The target is a CD3324 family protein from an uncultured Acetatifactor species, possibly one domain of a longer chain.

Target sequence: MPGGNGRKHKNAQDILPDRLLRELQRYVSGETLYIPSAEPKKPWGETSGARAYYKKRNAEIRESHQAGADAESLTELYHLSLDSIRKILR

Starting nanobody, numbered sequentially from its first residue: QVQLQESGGGLVQAGGSLRLSCAVSGITVSTVNMYWYRQAPGKQRELVAIINRDGDTPYADSAKGRFTISRDNTKNTVYLQMDNLKPEDTAVYYCNAYHENIAYWGQGTQVTVSS

This is the structural model for those sequences.
């Protein structure tokens, strides 16, 4: 079967605890789901790292605006929407 | 007294390179965010690059992959390395710092890129 060889997937039932599988099935069932690499695998570290990153980024944006950068430039430099920048600057 | 002095501008052919310098006195460049702006005739001044005090360096889309901001803490100097220059890069380039609620600007250095 030439069409089937281009994809690799694992059965979630073989990998996940039943509780987590049931929770996933509330959102997606009967389909292949891509799970991005979780690097690193640290429950507290992942949450703390993301929160720290966004806090640092938002502080940089606010400081740069105080220094004279306009909101439009900051959307470009930080790859954010203008609405997002305006919320950070509020 | 905070002073910023740009240098290194000039005339260069398209595809060429220049390195701009911003010599700083009165503040330590590693303790503040430092900025490069540019302004072409008849256009609004635009932000080109930032070097944040922790070392993060965001760039405008027009600069990404071609320009590199850096600093040398022993010389208290910020640089903008500009490679693969295009006529659209022709502008006066300014360095800028914000310190104790005051914005400081250099006088600018002219960059002219001929086709």
């Amino acid at each position: 079967m030439p069409g089937g060889n281009g994809r690799k997937h694992k059965n979630a039932q073989d990998i996940l605890p039943d509780r987590l599988l049931r929770e996933l099935q509330r959102y997606v069932s009967g389909e292949t789901l891509y799970i991005p690499s979780a690097e690193p695998k640290k429950p507290w570290g992942e949450t703390s790292g993301a929160r720290a990153y966004y806090k640092k980024r938002n502080a940089e944006i606010r400081e740069s605006h105080q220094a004279g950068a306009d909101a439009e430039s900051l959307t470009e430099l930080y790859h954010l929407s203008l609405d997002s920048i305006r919320k950070i600057l509020r | 007294q905070v002073q910023l002095q740009e240098s290194g501008g000039g005339l260069v052919q398209a595809g060429g390179s220049l390195r701009l310098s911003c010599a700083v006195s009165g503040i330590t460049v590693s303790t503040v965010n430092m900025y490069w702006y540019r302004q072409a005739p008849g256009k609004q001044r635009e932000l080109v690059a930032i070097i944040n005090r922790d070392g993060d360096t965001p760039y405008a889309d027009s600069a990404k992959g071609r320009f590199t901001i850096s600093r040398d803490n022993t010389k208290n100097t910020v640089y903008l390395q500009m490679d693969n220059l295009k006529p659209e890069d022709t502008a006066v380039y300014y360095c800028n710092a914000y310190h104790e609620n005051i914005a400081y600007w250099g006088q600018g250095t002219q960059v002219t890129v001929s086709s």

Every structure here, and every change in binding, is predicted by computation; none of it is measured.

What happens if the starting nanobody, our first incumbent, takes I50W/D56K? Its I50 packs on the target's L77, while its D56 sits near the target's E60, one negative charge close to another. Predicted affinity decreases sharply, and the incumbent stays. The model finds no trustworthy placement for the mutant, so there are no new contacts to read. Tryptophan is much larger than isoleucine, which may be too much side chain beside L77, though the paired mutations can't be separated.

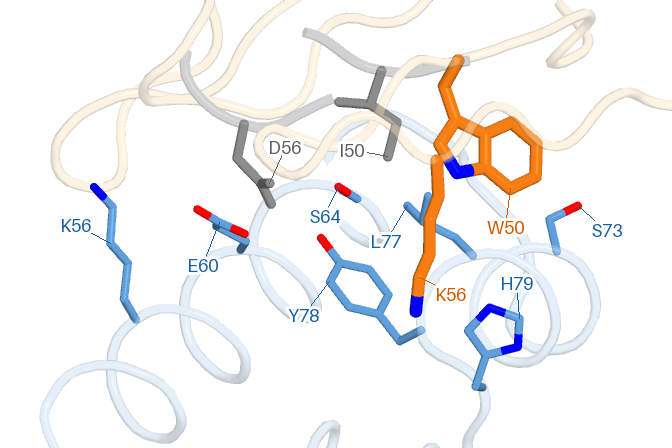
I50W/D56K near target residues K56, E60 and L77, with the old side chains in gray, the new ones in orange and the target's residues in blue. Only one of the repeated predictions is pictured each time, with dashes for its possible hydrogen bonds; the text follows the consensus of the predictions, so the two can differ.

Can the edge of the interface take Y59R/A103L? The binder's Y59 only grazes the target's E76 and L77, and A103 has no lasting contact with the target. Even so, predicted affinity decreases by a wide margin, and the incumbent is unchanged. The predicted complex is too uncertain to show what R59 or L103 does. The old contacts don't explain so large a drop.

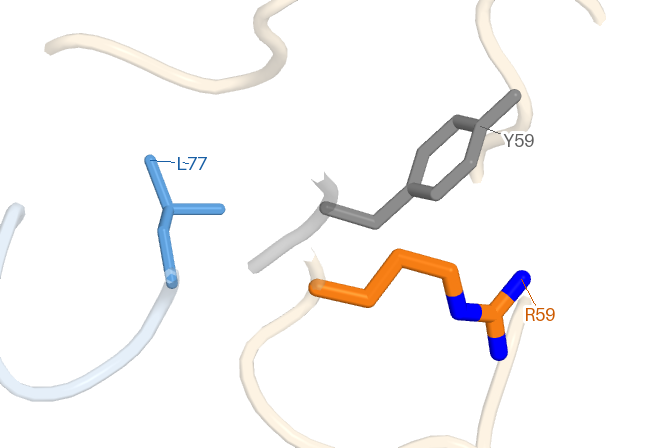
Y59R beside target residue L77.

What does Y35R/D56S/Y98L do to the same incumbent? Y35 hydrogen-bonds to the target's S64 and packs on S64 and A67. D56 lies near the target's E60, and Y98 packs on the target's Q66 and A67. The answer is a large decrease in predicted affinity, so none of the three is kept. The mutant has no dependable pose. It gives up two aromatic rings that both pack on A67, a plausible cause, but D56S changes at the same time.

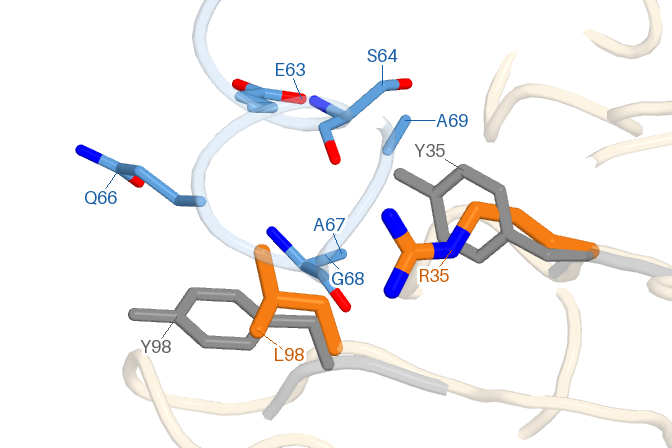
Y35R and Y98L laid onto the earlier design's pose, near target residues S64, Q66 and A67.

How does the incumbent respond to T28S/N52L/E100L? Of the three old residues, only N52 has a steady partner: it hydrogen-bonds to the target's E60 and packs on it. Predicted affinity decreases, plainly but less drastically than in the mutants so far, and the incumbent holds. L52 still packs on E60, but the hydrogen bond is gone, as is the one from the binder's N33 to the target's E63. S28 and L100 find no steady contact. Leucine can't replace asparagine's polar interaction, which may account for part of the loss.

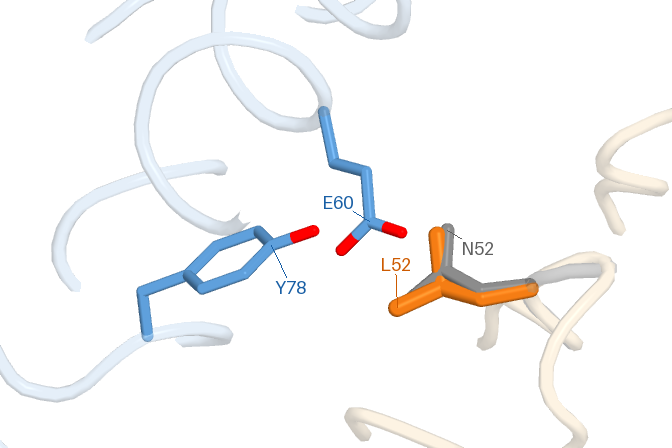
N52L near target residues E60 and Y78, with the old binder laid onto the new pose.

Would D56Y/Y59S help, given that D56 sits by the like-charged E60 of the target and Y59 merely brushes E76 and L77? Predicted affinity decreases greatly, and the incumbent goes on as before. No pose is reliable enough to assign contacts to Y56 or S59. Removing an apparent charge clash brings no predicted gain here, and the old contacts don't say why.

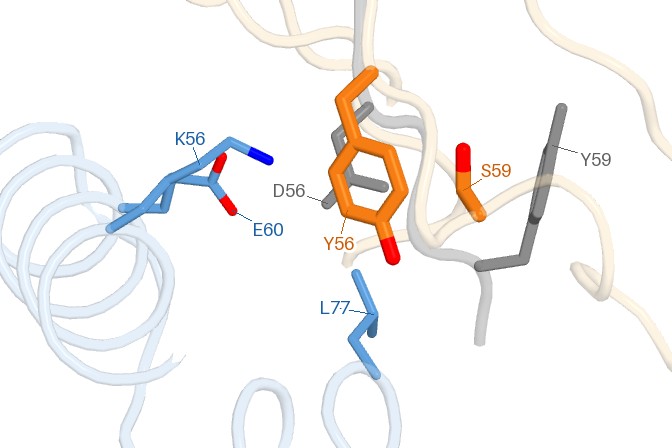
D56Y/Y59S laid onto the earlier design's pose, near target residues K56, E60 and L77.

What about P58Q/Y98R? P58 packs on the target's L77 and Y78, and Y98 on its Q66 and A67. Predicted affinity decreases heavily, so both old residues remain. The binding position becomes too uncertain to interpret. Arginine has no aromatic ring to replace tyrosine's at 98, which may cost packing there; the part played by Q58 is unclear.

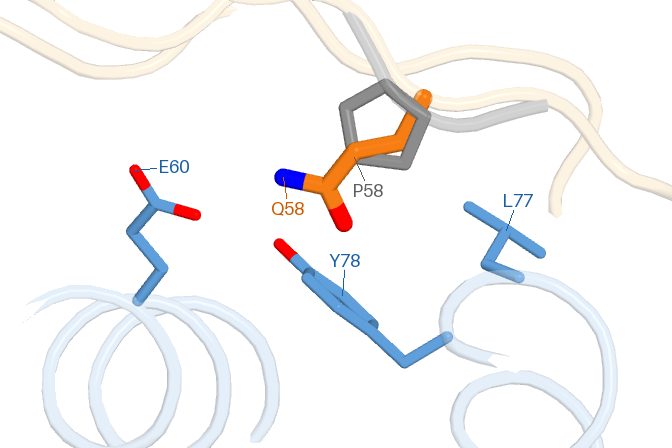
P58Q laid onto the earlier design's pose, near target residues E60, L77 and Y78.

Can the first binding loop accept N33S/Y35E? N33 hydrogen-bonds to the target's E63, while Y35 hydrogen-bonds to S64 and packs on S64 and A67. This mutant, too, shows a large decrease in predicted affinity, and the incumbent survives. The model offers no firm pose. E35 loses the aromatic ring and brings a negative charge into a neighborhood that already holds the target's E63, a likely handicap, although N33S may contribute.

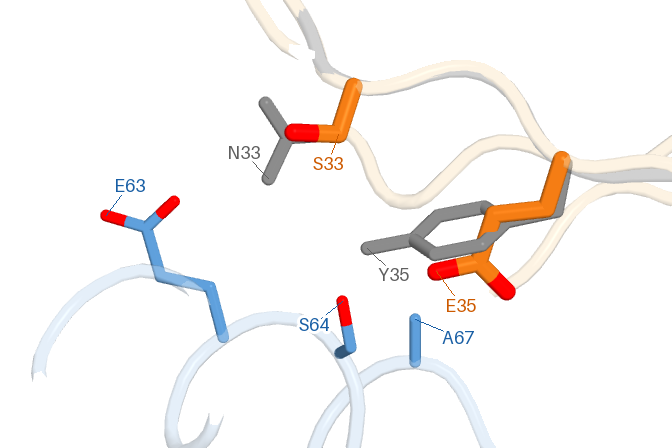
N33S/Y35E laid onto the earlier design's pose, near target residues E63, S64 and A67.

And N33D/Y59L/Y98H? The starting contacts are N33's hydrogen bond to the target's E63, Y59's slight touch on E76 and L77, and Y98's packing on Q66 and A67. Predicted affinity decreases steeply; nothing is carried forward. No new contact can be assigned with confidence. D33 would place a negative charge by the negative E63, which probably hurts, but three mutations share the result.

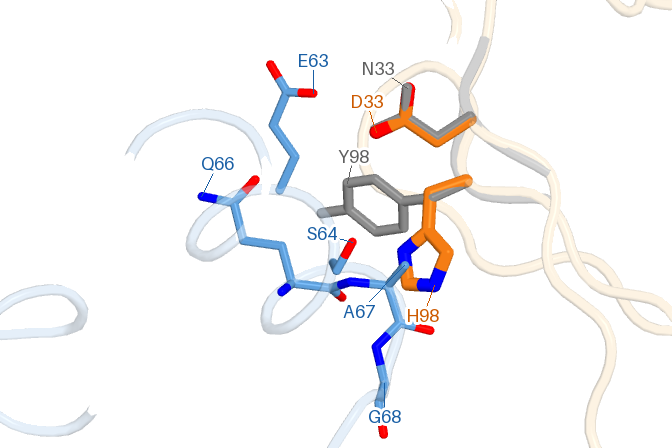
N33D and Y98H laid onto the earlier design's pose, near target residues E63, Q66 and A67.

Does Y35R fare differently when its partner is P58F? Y35 bonds to and packs on the target's S64 and also packs on A67; P58 packs on L77 and Y78. Again predicted affinity decreases by a large amount, and the incumbent stands. The mutant's placement can't be trusted. Arginine is long and charged where tyrosine offered a ring, a poor likely match for small A67, while the effect of F58 remains unresolved.

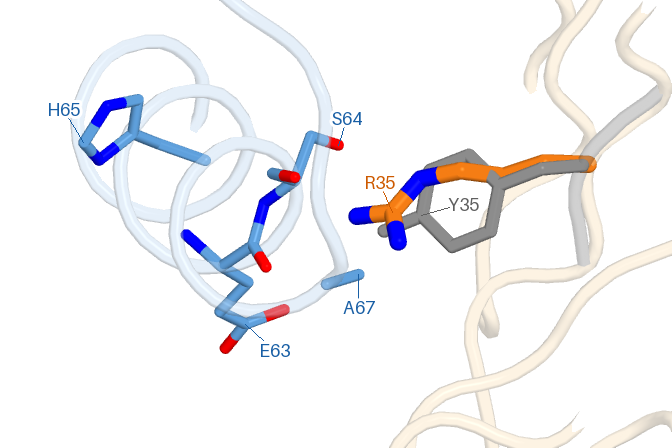
Y35R laid onto the earlier design's pose, near target residues E63, S64 and A67.

Is an uncharged polar residue gentler at 35, as in Y35Q/D56L? Y35 has the same contacts with the target's S64 and A67, and D56 is still close to E60. The mutant suffers a large decrease in predicted affinity, leaving the incumbent in place. Its pose is unresolved. Glutamine is polar but has no ring, so lost aromatic packing is a reasonable suspect, with D56L as a possible accomplice.

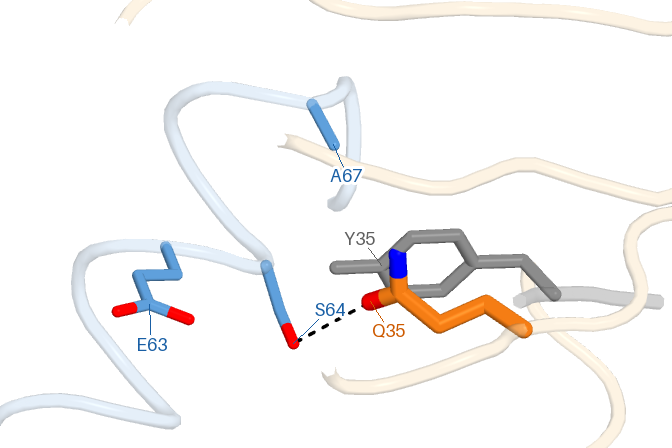
Y35Q near target residues E63, S64 and A67.

What if the ring at 98 is kept, in N33S/D54V/Y98F? N33 hydrogen-bonds to the target's E63. D54 packs on the target's K56 and forms a salt bridge with it, though it also lies near the like-charged E60. Y98 packs on Q66 and A67. Predicted affinity decreases severely, and all three mutations are dropped. No clear pose emerges. Valine has no charge to pair with K56, which may matter most, but the trio can't be untangled.

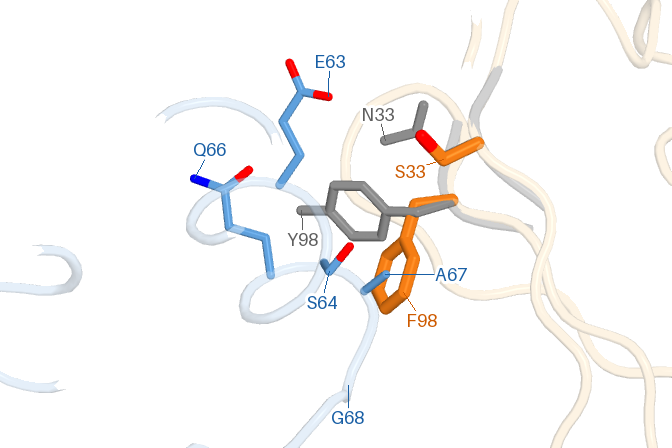
N33S and Y98F laid onto the earlier design's pose, near target residues E63, Q66 and A67.

Does Y98F do better alongside Y35Q/N96L? Y35 holds the target's S64 and packs on A67, N96 only skims A67, and Y98 packs on Q66 and A67. It doesn't: predicted affinity decreases markedly once more, and the incumbent remains. The model can't place the mutant securely. Q35 again lacks tyrosine's ring, a likely weakness, whereas F98 keeps one; the contacts can't show whether F98 is harmless.

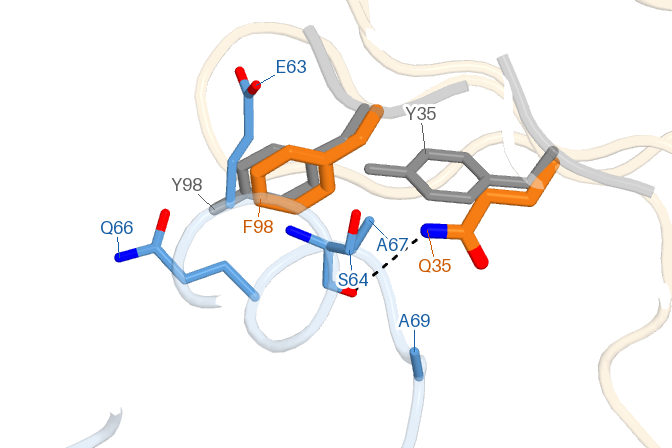
Y35Q and Y98F near target residues S64, Q66 and A67.

How does the second binding loop respond to N52F/P58R? N52 hydrogen-bonds to the target's E60 and packs on it, and P58 packs on L77 and Y78. Predicted affinity increases, and this mutant becomes the incumbent, carrying both mutations forward. F52 still packs on E60 without the hydrogen bond. R58 forms a salt bridge with E60 and packs on Y78. Elsewhere, the binder's D56 gains a salt bridge with the target's K56, D54 is no longer close to E60, and K64 loses its hydrogen bond to H79. Arginine's positive charge suits acidic E60, a likely source of the gain, though F52 arrives with it.

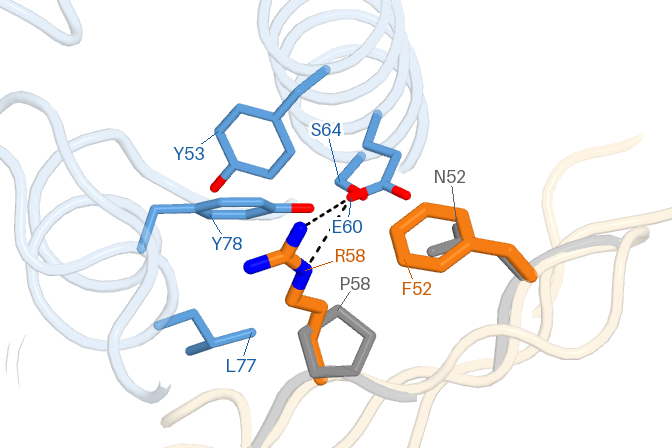
N52F/P58R near target residues E60, L77 and Y78, with the old binder laid onto the new pose.

What does N33P/F52Y/R53K do to this new incumbent? N33 hydrogen-bonds to the target's E63, F52 packs on E60, and R53 forms a salt bridge with E63. Predicted affinity increases again, so the mutant takes over as incumbent with all three mutations. P33 packs on E63, and K53 scarcely reaches it. Y52 keeps its packing on E60 and adds hydrogen bonds to E60's backbone, S64 and Y78. The binder's K64 regains its bond to H79, while Y37 loses one to A69's backbone, and D54 is again near E60. Tyrosine's hydroxyl gives position 52 a polar group that phenylalanine lacks, probably a help, but the mutations aren't tested apart.

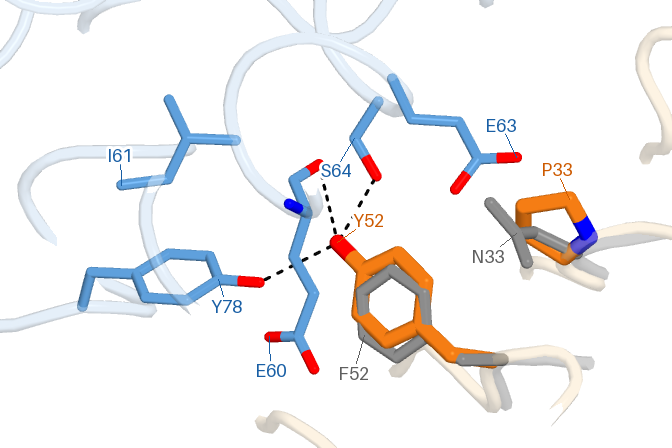
N33P and F52Y near target residues E60, E63, S64 and Y78.

Can larger rings improve on that, with Y52W/D56N/Y98W? Y52 packs on the target's E60 and hydrogen-bonds to its backbone, S64 and Y78. D56 packs on the target's K56 but lies near E60, and Y98 packs on Q66 and A67. Predicted affinity decreases drastically, and the incumbent is kept. No convincing pose survives. Tryptophan is bulkier and lacks tyrosine's hydroxyl, which may upset the contacts at 52, but all three changes are suspects.

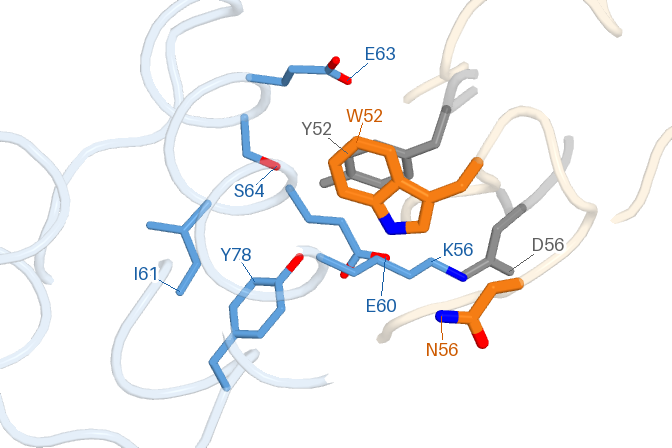
Y52W and D56N near target residues K56, E60, S64 and Y78.

What follows from P33S/D54E? P33 packs on the target's E63, and D54 forms a salt bridge with the target's K56 while sitting near E60. Predicted affinity decreases, though not as severely as in the mutants whose pose is lost, and the incumbent keeps its place. S33 hydrogen-bonds to E63, Y52 now packs on E63, and K53 forms a salt bridge with it. Against that, E54 lies near like-charged E63, the salt bridge to K56 is gone, and Y35 loses its bond to S64. Glutamate's extra length may put its charge in the wrong place, but the pair isn't separated.

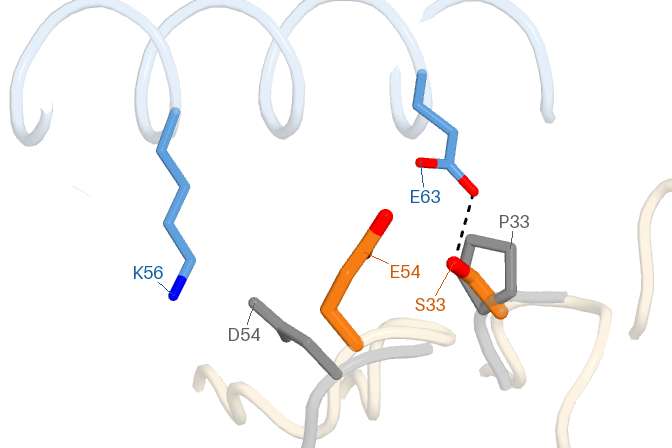
P33S/D54E near target residues K56 and E63.

Finally, what does Y52E/Y98L/N101L do? Y52 makes its packing and hydrogen bonds with the target's E60, S64 and Y78, Y98 packs on Q66 and A67, and N101 barely meets Q66. Predicted affinity decreases by a large margin, and the incumbent is retained. The mutant's pose is undetermined. E52 would bring a negative charge toward acidic E60, a probable penalty, with the lost ring at 98 perhaps adding to it.

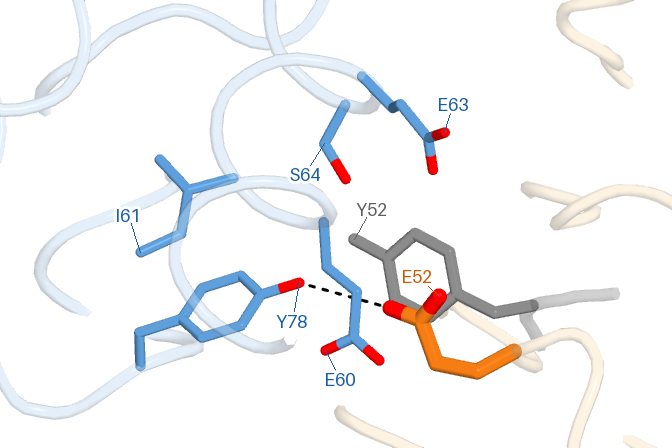
Y52E near target residues E60, E63, S64 and Y78.

The overall best is therefore the nanobody carrying N33P/N52Y/R53K/P58R, whose predicted affinity is far higher than the start's.

Final nanobody: QVQLQESGGGLVQAGGSLRLSCAVSGITVSTVPMYWYRQAPGKQRELVAIIYKDGDTRYADSAKGRFTISRDNTKNTVYLQMDNLKPEDTAVYYCNAYHENIAYWGQGTQVTVSS

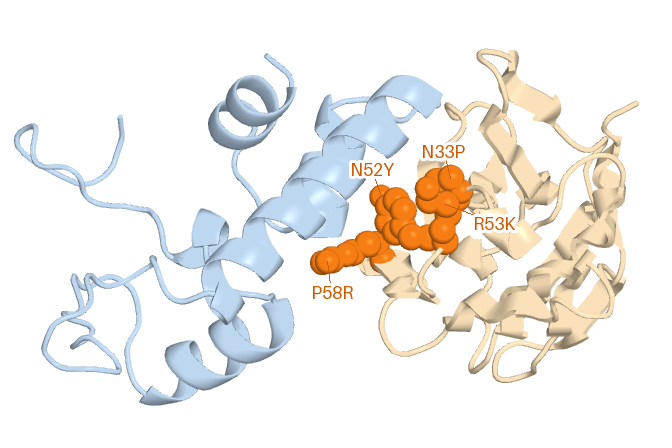
The whole final complex, with the target in pale blue, the binder in pale orange and the side chains that differ from the start as orange spheres.

What does this target want from a binder? The predictions favor a tyrosine at 52, to pack on the target's E60 and hydrogen-bond around it, and a positive arginine at 58, to pair with E60 while packing on L77 and Y78. Both arrive in company, so neither has proven credit. At 54, aspartate pairs with the target's K56, and neither mutant that replaces it gains. At 35 and 98, tyrosines cover S64, Q66 and A67; every replacement tried comes with a predicted loss, always alongside other mutations. Greasy L47 and I50 suit L77, while D61, through its backbone, and K64 hold E76 and H79; of these four, only I50 is tested. Position 33 is subtler: proline packs on E63 in the best design, and serine's hydrogen bond there does not bring a predicted gain.

What to avoid is extra negative charge facing E60 and E63, loss of the ring at 35, and the assumption that removing D56, despite its acidic neighbor, must help. More contacts, or larger side chains, do not by themselves promise tighter predicted binding.